The starting design is a helical minibinder of 84 residues, directed at a SurA N-terminal domain-containing protein from Actinomycetes, or possibly just one domain of it. Every structure here is a computer model, and every verdict on binding comes from prediction rather than measurement.

Target sequence: MKTPRLLAAAAGAALLLSGCGTANTAAVVEGHRITESGVIETVDQVNMLTTQPVDAGAVLSQLIIEPTVAEVLAERGVTVSDASARSAAASVGSPTPYLLDIIKLSLGIGQLTEDERIEAIERIKDLDISVSPRFGTFDPERGVITAETADWIADPAQ

Starting design: SELSPREILIREVKEMIKKSKNPEDVKLYEKIIEKIKESEDSDGELIGFYIRLSLAYLFEDPKEAKEVLRSFLEYYEEKRREKQ

The predicted pose of the binder on its target:
């Protein structure tokens, strides 16, 4: 049986960017790509800031969420400055753009009003998100990636 | 208009107190606020704890928030003993 899989693979530059064929894609959120190499480097930098290690799924979850929190704040004219983020990252010699985004997320969450927190949560539930199977599945109700779904996808039926 | 990471962390834990109906959780949160205020940690050291806590706050996950805050207390006590 000639398989449509070859056509999907040939057309699949977009599919590879959203799935398993692009070597360096961790997720696509509303059409914006988050790279695997950026996530991995940022895990190392977050772990320089804290003694409690985080994993790549935690970093990726924050990067998925950050633009929504920033958008909600911006509607009220509130932004977390680059200067504030860089100051908090001062012990990291060359902070990645993703690390600065995560710091801005954290400082931004603390500035949300309760109504804005609720609005951000509702928007996060509606995000168009594709996560590489290597990382797992994003749970928009909890803001986490669970790796167990990726392990479930392995098909024991041969 | 920009609050420091320390001020934001304290503000966020105070909001958790307002929402909590569990007196034991309130006691934990008040202890955390006192430790944050007494700490000589730089904003860079505090931001590391806040990176984890902020998501639990955003999604109203008090079990995760308590776990993070208990880990903060354990780290602070260990760091304090090492300096003595």
């Amino acid at each position: 049986m000639k398989t449509p899989r070859l056509l999907a693979a040939a057309a699949g530059a977009a599919l590879l960017l959203s799935g398993c064929g692009t070597a360096n894609t961790a997720a696509v959120v509303e059409g914006h790509r988050i790279t695997e190499s950026g996530v991995i480097e940022t895990v190392d930098q977050v772990n320089m800031l804290t003694t409690q290690p985080v994993d790549a799924g935690a970093v990726l979850s924050q990067l998925i969420i950050e633009p929504t929190v920033a958008e909600v704040l911006a509607e009220r004219g509130v932004t977390v400055s680059d200067a504030s983020a860089r100051s908090a990252a001062a012990s990291v010699g060359s902070p990645t753009p993703y690390l600065l985004d995560i710091i801005k997320l954290s400082l931004g969450i603390g500035q949300l009003t309760e109504d804005e927190r609720i609005e951000a949560i509702e928007r996060i539930k509606d995000l168009d998100i594709s996560v590489s199977p290597r990382f797992g599945t994003f749970d928009p109700e909890r803001g986490v990636i669970t790796a167990e779904t990726a392990d479930w996808i392995a098909d024991p039926a041969q | 208009s920009e609050l420091s990471p320390r001020e934001i962390l304290i503000r966020e834990v105070k909001e958790m107190i307002k929402k909590s109906k569990n007196p034991e959780d309130v006691k934990l949160y008040e202890k955390i606020i006192e430790k944050i205020k007494e700490s000589e940690d730089s904003d860079g050291e505090l931001i590391g704890f806040y990176i984890r806590l902020s998501l639990a706050y955003l999604f109203e996950d008090p079990k995760e928030a308590k776990e993070v805050l208990r880990s903060f207390l354990e780290y602070y006590e260990e760091k304090r003993r090492e300096k003595q």

The binder lays its third helix across the target, with Ile47, Tyr50, Ile51 and Ser54 against the target helix running from Ile102 to Ile109. Further along, the binder's Leu58 and Phe59 reach the target's Ile121. The first helix rests on the target's Leu107 and Gly110, and the fourth meets a target loop at Thr51 and Gln52. Each variant is built from the best design so far, the incumbent, and compared with it. Substitutions are always in the binder.

The first variant is I8V/F49H/S54K. Ile8 lies against the target's Leu107 and Gly110, Phe49 grazes Thr51 and Gln52, and Ser54 sits against Ser106 and Ile109. Where these substitutions are made, predicted affinity falls steeply, and the model cannot place the binder reliably. A long, charged lysine may not fit where the small serine sat, but none of the three changes is tested alone.

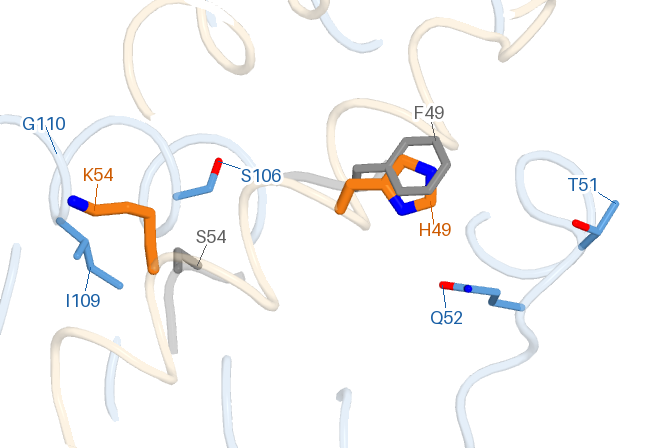
S54K and F49H near target Thr51, Gln52, Ser106 and Ile109, with old side chains in gray, new ones in orange and target residues in blue. Each close-up shows one of several predicted models, with close polar atoms joined by dashes; the text counts only contacts that most of the models share.

F59V replaces a third-helix ring that touches the target's Ile65, Ile121, Ile124 and the loop from Glu141 to Gly143. The predicted effect on binding is unfavorable. Valine keeps only Arg142, and the binder's Leu55 loses the target's Gln62. The short side chain probably leaves the isoleucines poorly covered, with too little nearby to make up for it.

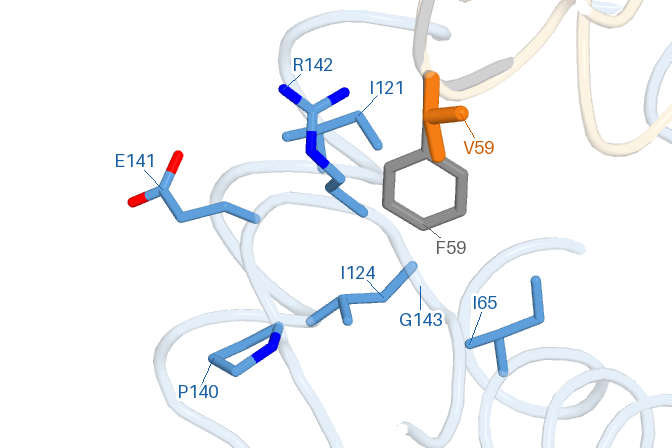
F59V with target Ile65, Ile121, Ile124 and the loop from Pro140 to Gly143.

L58D alters the neighboring leucine, which contacts the target's Ile109 and Ile121 and hydrogen-bonds through its backbone to Arg117. In comparison to the incumbent, the variant shows a loss of predicted affinity. The binder shifts, and Asp58 forms a salt bridge with the target's Arg142 instead. That ion pair seems a poor trade for a buried hydrophobic side chain.

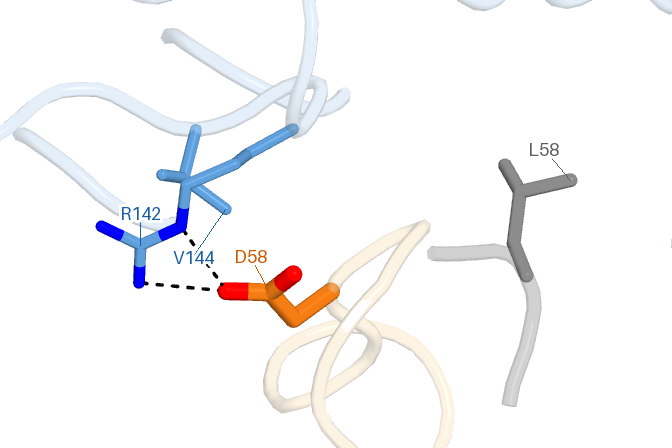
L58D with target Arg142 and Val144, the old binder laid onto the new pose.

G44M adds a side chain to a third-helix glycine that only brushes the target's Leu49 and Ala88. The variant is predicted to bind far less strongly than the incumbent, and no trustworthy pose emerges. The likeliest explanation is that the helix passes too close to the target here to make room for methionine.

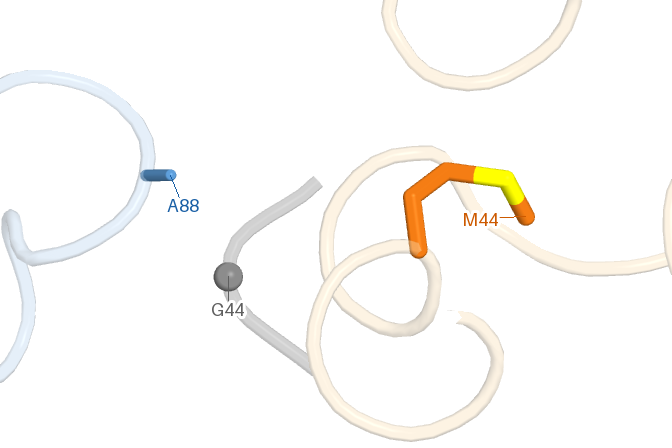
G44M beside target Ala88, the variant laid onto the earlier design's pose.

I51N puts an amide in place of an isoleucine that rests on the target's Ile102. Against the incumbent, it is predicted to leave binding essentially unchanged. Asn51 hydrogen-bonds to the target's Gln62 and Ser106, so polar contacts may offset the lost hydrophobic one. The substitution is not kept, and the starting design remains the incumbent.

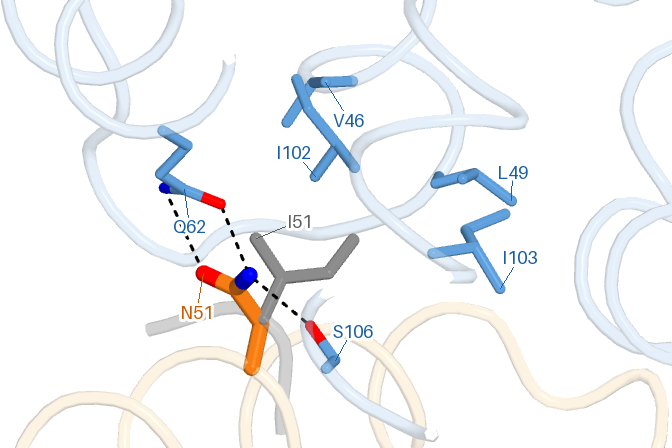
I51N among target Gln62, Ile102, Ile103 and Ser106.

L58F swaps the leucine lying against the target's Ile109 and Ile121 for an aromatic ring. With this change, affinity will probably increase. Phe58 keeps those contacts and the backbone bond to Arg117, and reaches the target's Ile65, Val69, Leu112, Ala120 and Ile124. It appears to fill a hydrophobic pocket that leucine only partly occupied. The binder's Phe59 gives up Ile121, while its Arg11 gains a hydrogen bond to the target's Leu112 backbone. L58F is carried forward.

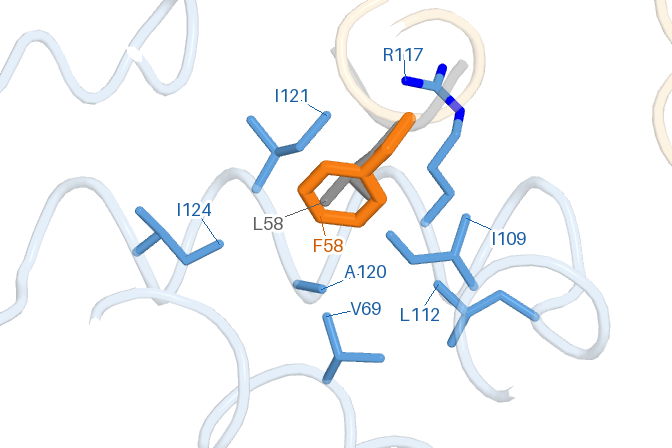
L58F with target Val69, Ile109, Leu112, Arg117, Ala120, Ile121 and Ile124.

K19L removes a first-helix lysine that forms a salt bridge with the target's Glu114, while also sitting near the like-charged Arg117. Where this substitution is made, modelled affinity drops. Leu19 finds no lasting contact, and the binder's Arg11 loses its bond to Leu112. The salt bridge is apparently worth more than any relief from repulsion.

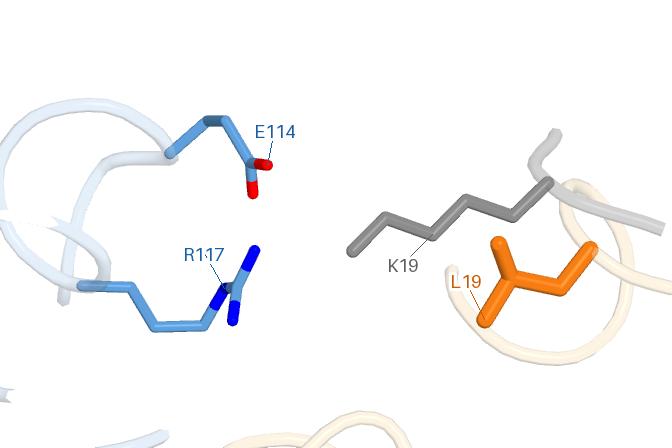
K19L near target Glu114 and Arg117.

Y50Q exchanges a third-helix tyrosine, now leaning on the target's Leu107, for glutamine. The computed effect on binding is favorable. Gln50 lies against the target's Ser106 and hydrogen-bonds to its backbone. The binder's Ile47 picks up Leu107, although its Ser54 loses a hydrogen bond to Ser106. A slimmer polar side chain may let the helices fit together better. Y50Q joins L58F in the incumbent.

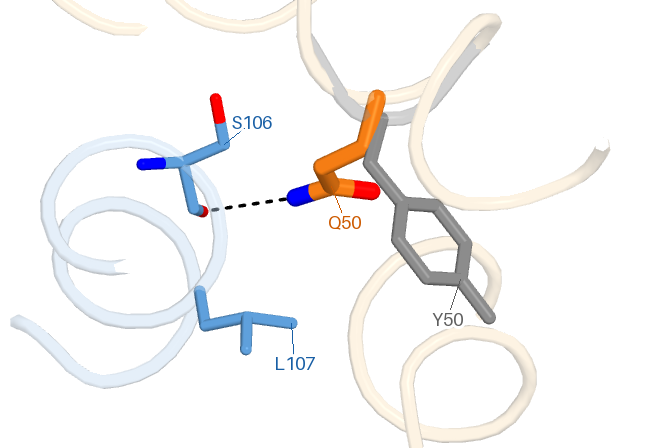
Y50Q beside target Ser106 and Leu107.

F59M changes a ring that now touches the target's Ile65 and the loop from Glu141 to Gly143. In comparison to the incumbent, the variant shows about the same predicted affinity. Methionine retains only Arg142, just as valine did, so its contacts do not explain the different result. Possibly Phe58, which now covers Ile121 and Ile124, has made this position less important. Phe59 stays.

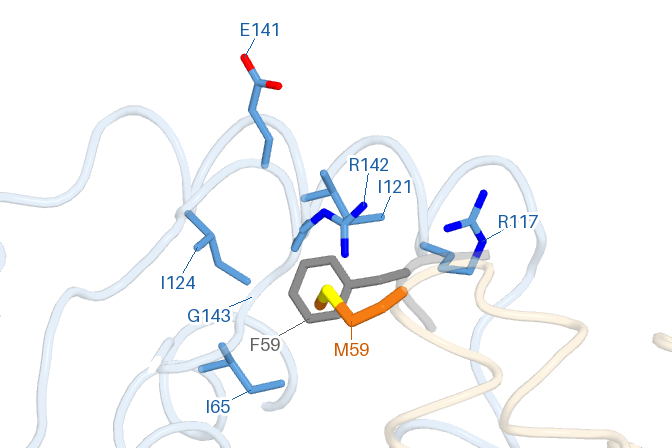
F59M with target Ile65, Ile121, Ile124, Glu141, Arg142 and Gly143.

I8L/L55Y/S71E spans three helices. Ile8 touches the target's Leu107, Gly110 and Gln111, Leu55 meets Gln62, and Ser71 by now only skims Gln52. The variant seems, in the model, to bind more strongly than the incumbent. Leu8 keeps Leu107 and Gly110. Tyr55 spreads over the target's Ser61, Gln62, Ile65, Leu105 and Gly143, hydrogen-bonding to the Gly143 backbone, and Glu71 hydrogen-bonds to Thr51. Tyrosine's broad ring and polar tip plausibly suit this mixed surface, but the credit cannot be divided. All three are carried forward.

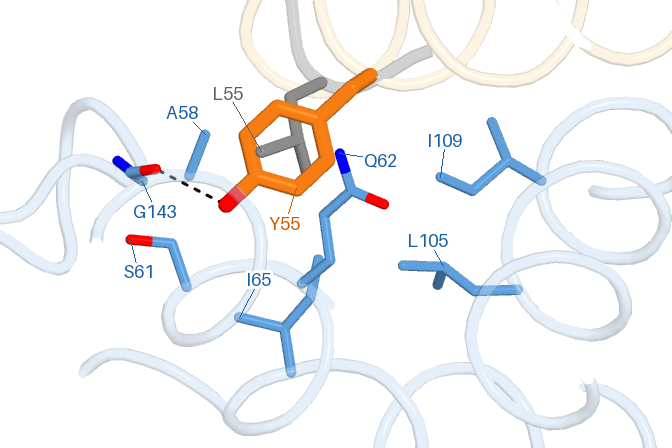
L55Y with target Ser61, Gln62, Ile65, Leu105 and Gly143.

In E12Q/I51H/R52Y, the outgoing Glu12 hydrogen-bonds to the target's Gly110 backbone, Ile51 touches Ile102 and Ser106, and Arg52 lies along Thr50 and Gln52. Against the incumbent, the combination is predicted to make a much poorer binder. Gln12 loses its hold, Tyr52 keeps only Gln52, and the binder's Phe58 slips off the target's Ile65. His51 bonds to Gln62 and Ser106, as the tolerated asparagine did, so polarity there is an unlikely explanation. The added rings may instead unsettle the third helix.

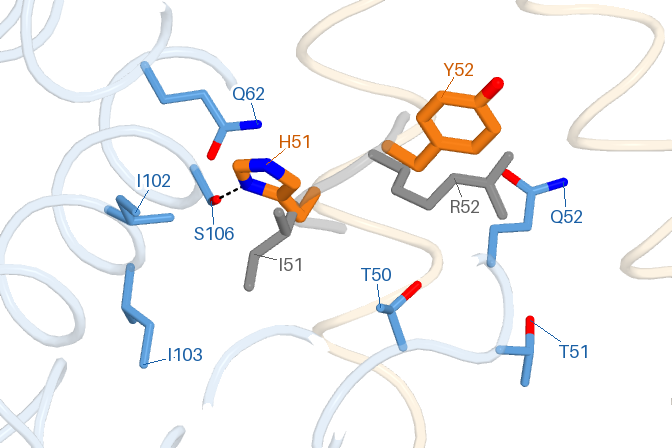
I51H and R52Y with target Thr50, Gln52, Gln62, Ile102 and Ser106.

E71D shortens the fourth-helix glutamate that hydrogen-bonds to the target's Thr51 and leans on Gln52. With this change, affinity will probably stay about where it is. Asp71 hardly reaches either residue, which suggests that these contacts contribute little. Glu71 is retained.

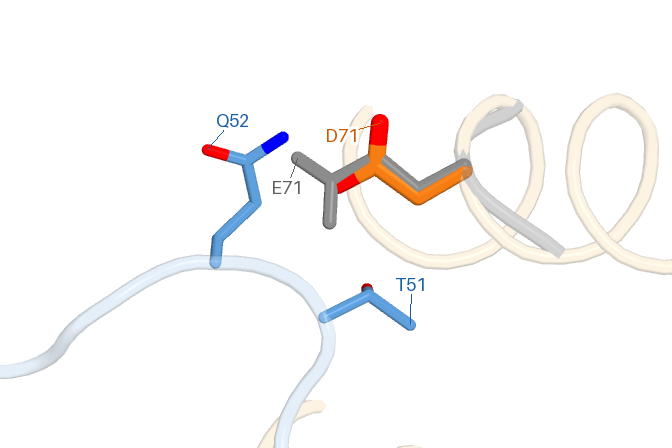
E71D near target Thr51 and Gln52.

R11Q neutralizes a first-helix arginine that now hydrogen-bonds to the target's Gly110 backbone. Where this substitution is made, predicted affinity slips. Gln11 makes the same bond, so the local contacts offer no clear explanation. Arginine's charge or reach may matter, as may the binder's Ile47 losing the target's Leu107.

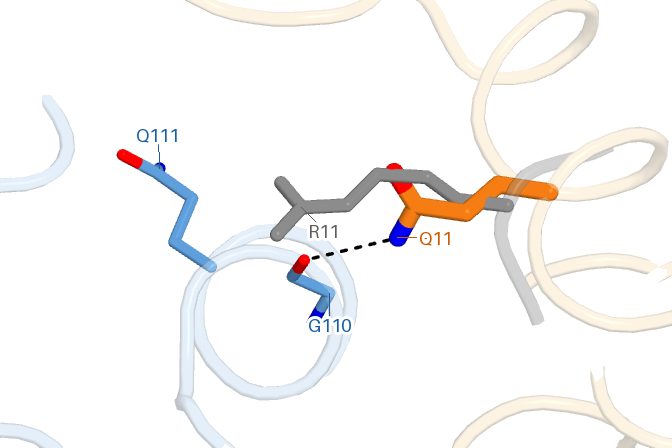
R11Q beside target Gly110 and Gln111.

Next is P5L/K19D/I47F. Pro5 rests on the target's Leu107, Lys19 pairs with Glu114, and Ile47 nestles among Leu49, Ala88, Ile103 and Leu107. The predicted effect is strongly unfavorable. Leu5 adds the target's Ala88, but Asp19 loses the salt bridge, and Phe47 moves toward Val46, Ile102 and Ser106 while the binder's Gln50 loses Ser106. The missing salt bridge echoes K19L, and the ring may also displace the helix, though the effects cannot be separated.

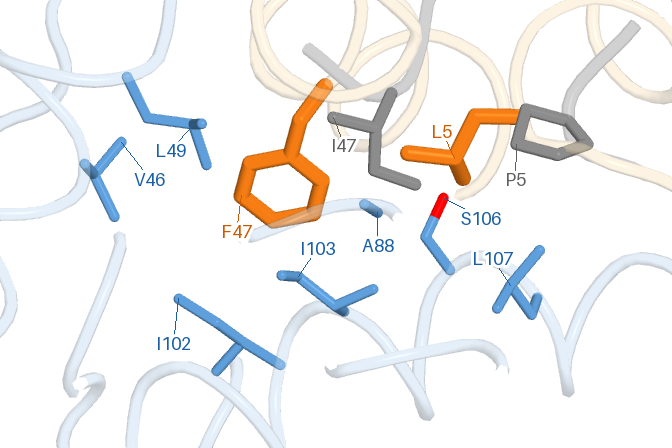
I47F and P5L with target Val46, Leu49, Ala88, Ile102, Ile103, Ser106 and Leu107.

F58Y adds a hydroxyl to the ring seated in the target's pocket around Val69, Ile109, Leu112 and Ile124. In comparison to the incumbent, the variant shows a large loss of predicted affinity. Tyr58 touches the same residues, but the backbone bond to Arg117 disappears and the hydroxyl shows no hydrogen bond to the target. Burying an unsatisfied polar group is the likely cost, in keeping with the aspartate result.

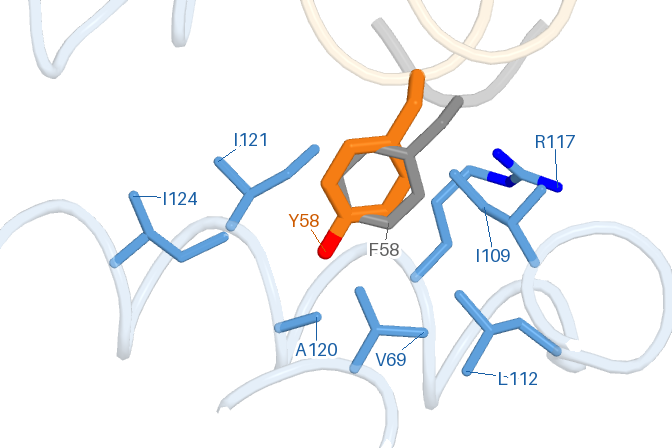
F58Y with target Val69, Ile109, Leu112, Arg117, Ala120, Ile121 and Ile124.

E12G/R52K/E71N alters Glu12, bonded to the target's Gly110, Arg52, lying on Thr50 and Gln52, and Glu71, bonded to Thr51. In the model, the variant seems to bind about as strongly as the incumbent. Gly12 loses contact, Lys52 keeps Thr50, and Asn71 hydrogen-bonds to Gln52, while the binder's Tyr57 gains a bond to the target's Glu114. These positions appear forgiving, although gains and losses could be cancelling. None of the changes is kept.

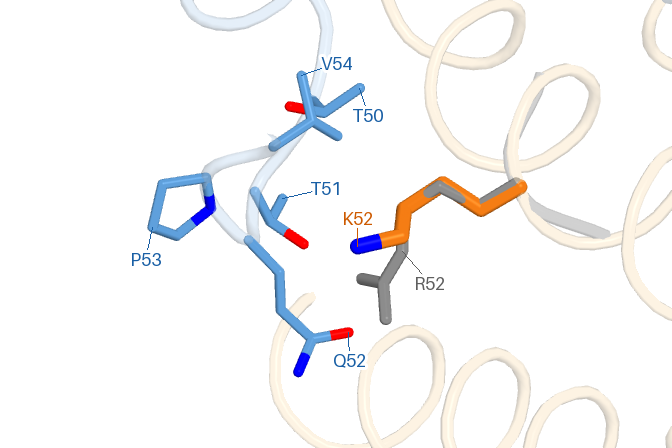
R52K along the target stretch from Thr50 to Val54.

L8Y/R52S/E71D replaces Leu8, which sits on the target's Leu107 and Gly110, together with Arg52 and Glu71, both on the loop around Gln52. Against the incumbent, it is predicted to leave a far poorer binder. Tyr8 keeps only Gly110, Ser52 loses contact, and Asp71 touches Gln52. The binder's Glu2 and Pro5 also lose the target's Ser81 and Leu107, as though the tyrosine were prying the first helix away. E71D was tolerated alone, so suspicion falls on the other two.

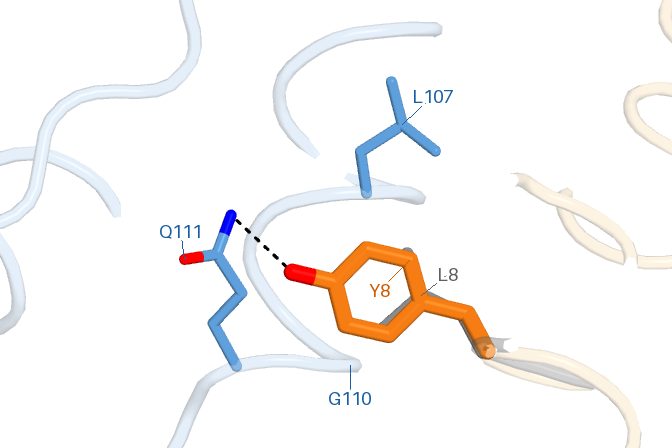
L8Y with target Leu107, Gly110 and Gln111.

I47S/R52G/E60Y changes Ile47 in its hydrophobic niche beside the target's Ile103 and Leu107, Arg52 on Thr50 and Gln52, and Glu60, a loop residue salt-bridged to Arg117. With these changes, affinity will probably decrease. Ser47 only grazes the target's Ala88, and neither Gly52 nor Tyr60 holds a steady contact. The emptied niche, the lost salt bridge and a helix-weakening glycine could each contribute.

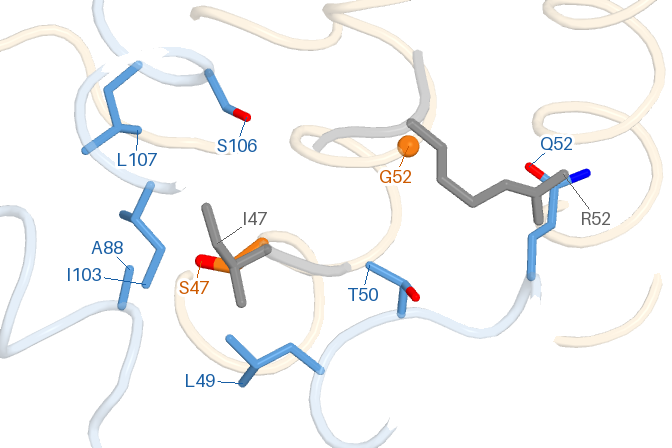
I47S and R52G with target Leu49, Thr50, Gln52, Ala88, Ile103 and Leu107.

The best design overall carries I8L/Y50Q/L55Y/L58F/S71E. It is predicted to bind far better than the start, and its interface is modelled with confidence.

Final design: SELSPRELLIREVKEMIKKSKNPEDVKLYEKIIEKIKESEDSDGELIGFQIRLSYAYFFEDPKEAKEVLREFLEYYEEKRREKQ

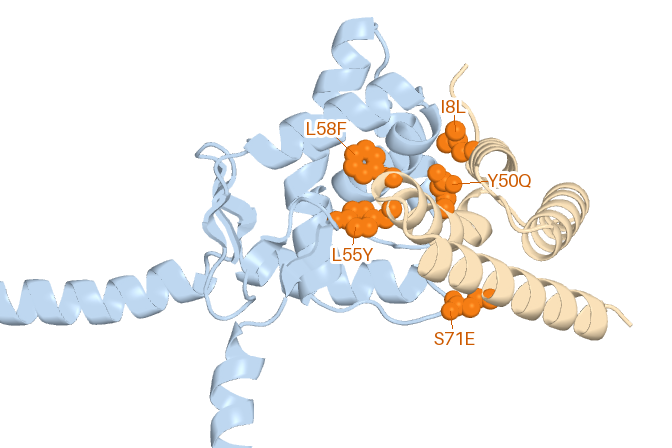
The whole final complex, with the target in pale blue, the binder in pale orange and the side chains that differ from the start as orange spheres.

Against this target, the predictions favor a large, nonpolar ring at binder position 58, filling the pocket lined by the target's Ile65, Val69, Ile109, Leu112, Ile121 and Ile124. Phenylalanine suits it, while a charge or even an added hydroxyl is disfavored. Beside it, position 59 does well with phenylalanine or methionine. Position 50 favors glutamine, which bonds to the target's Ser106 backbone, and the first helix favors arginine at 11 and lysine at 19, the latter opposite the target's Glu114.

With less certainty, since these changes came in groups, the predictions favor tyrosine at binder position 55, medium-sized aliphatic residues at 8 and 47, a long basic side chain at 52 and an acid at 60 facing the target's Arg117. There appears to be latitude at 12 and 71, and position 51 accepts asparagine. The models argue against bulk at the binder's Gly44, and perhaps Ser54, where the third helix seems to leave little room between itself and the target.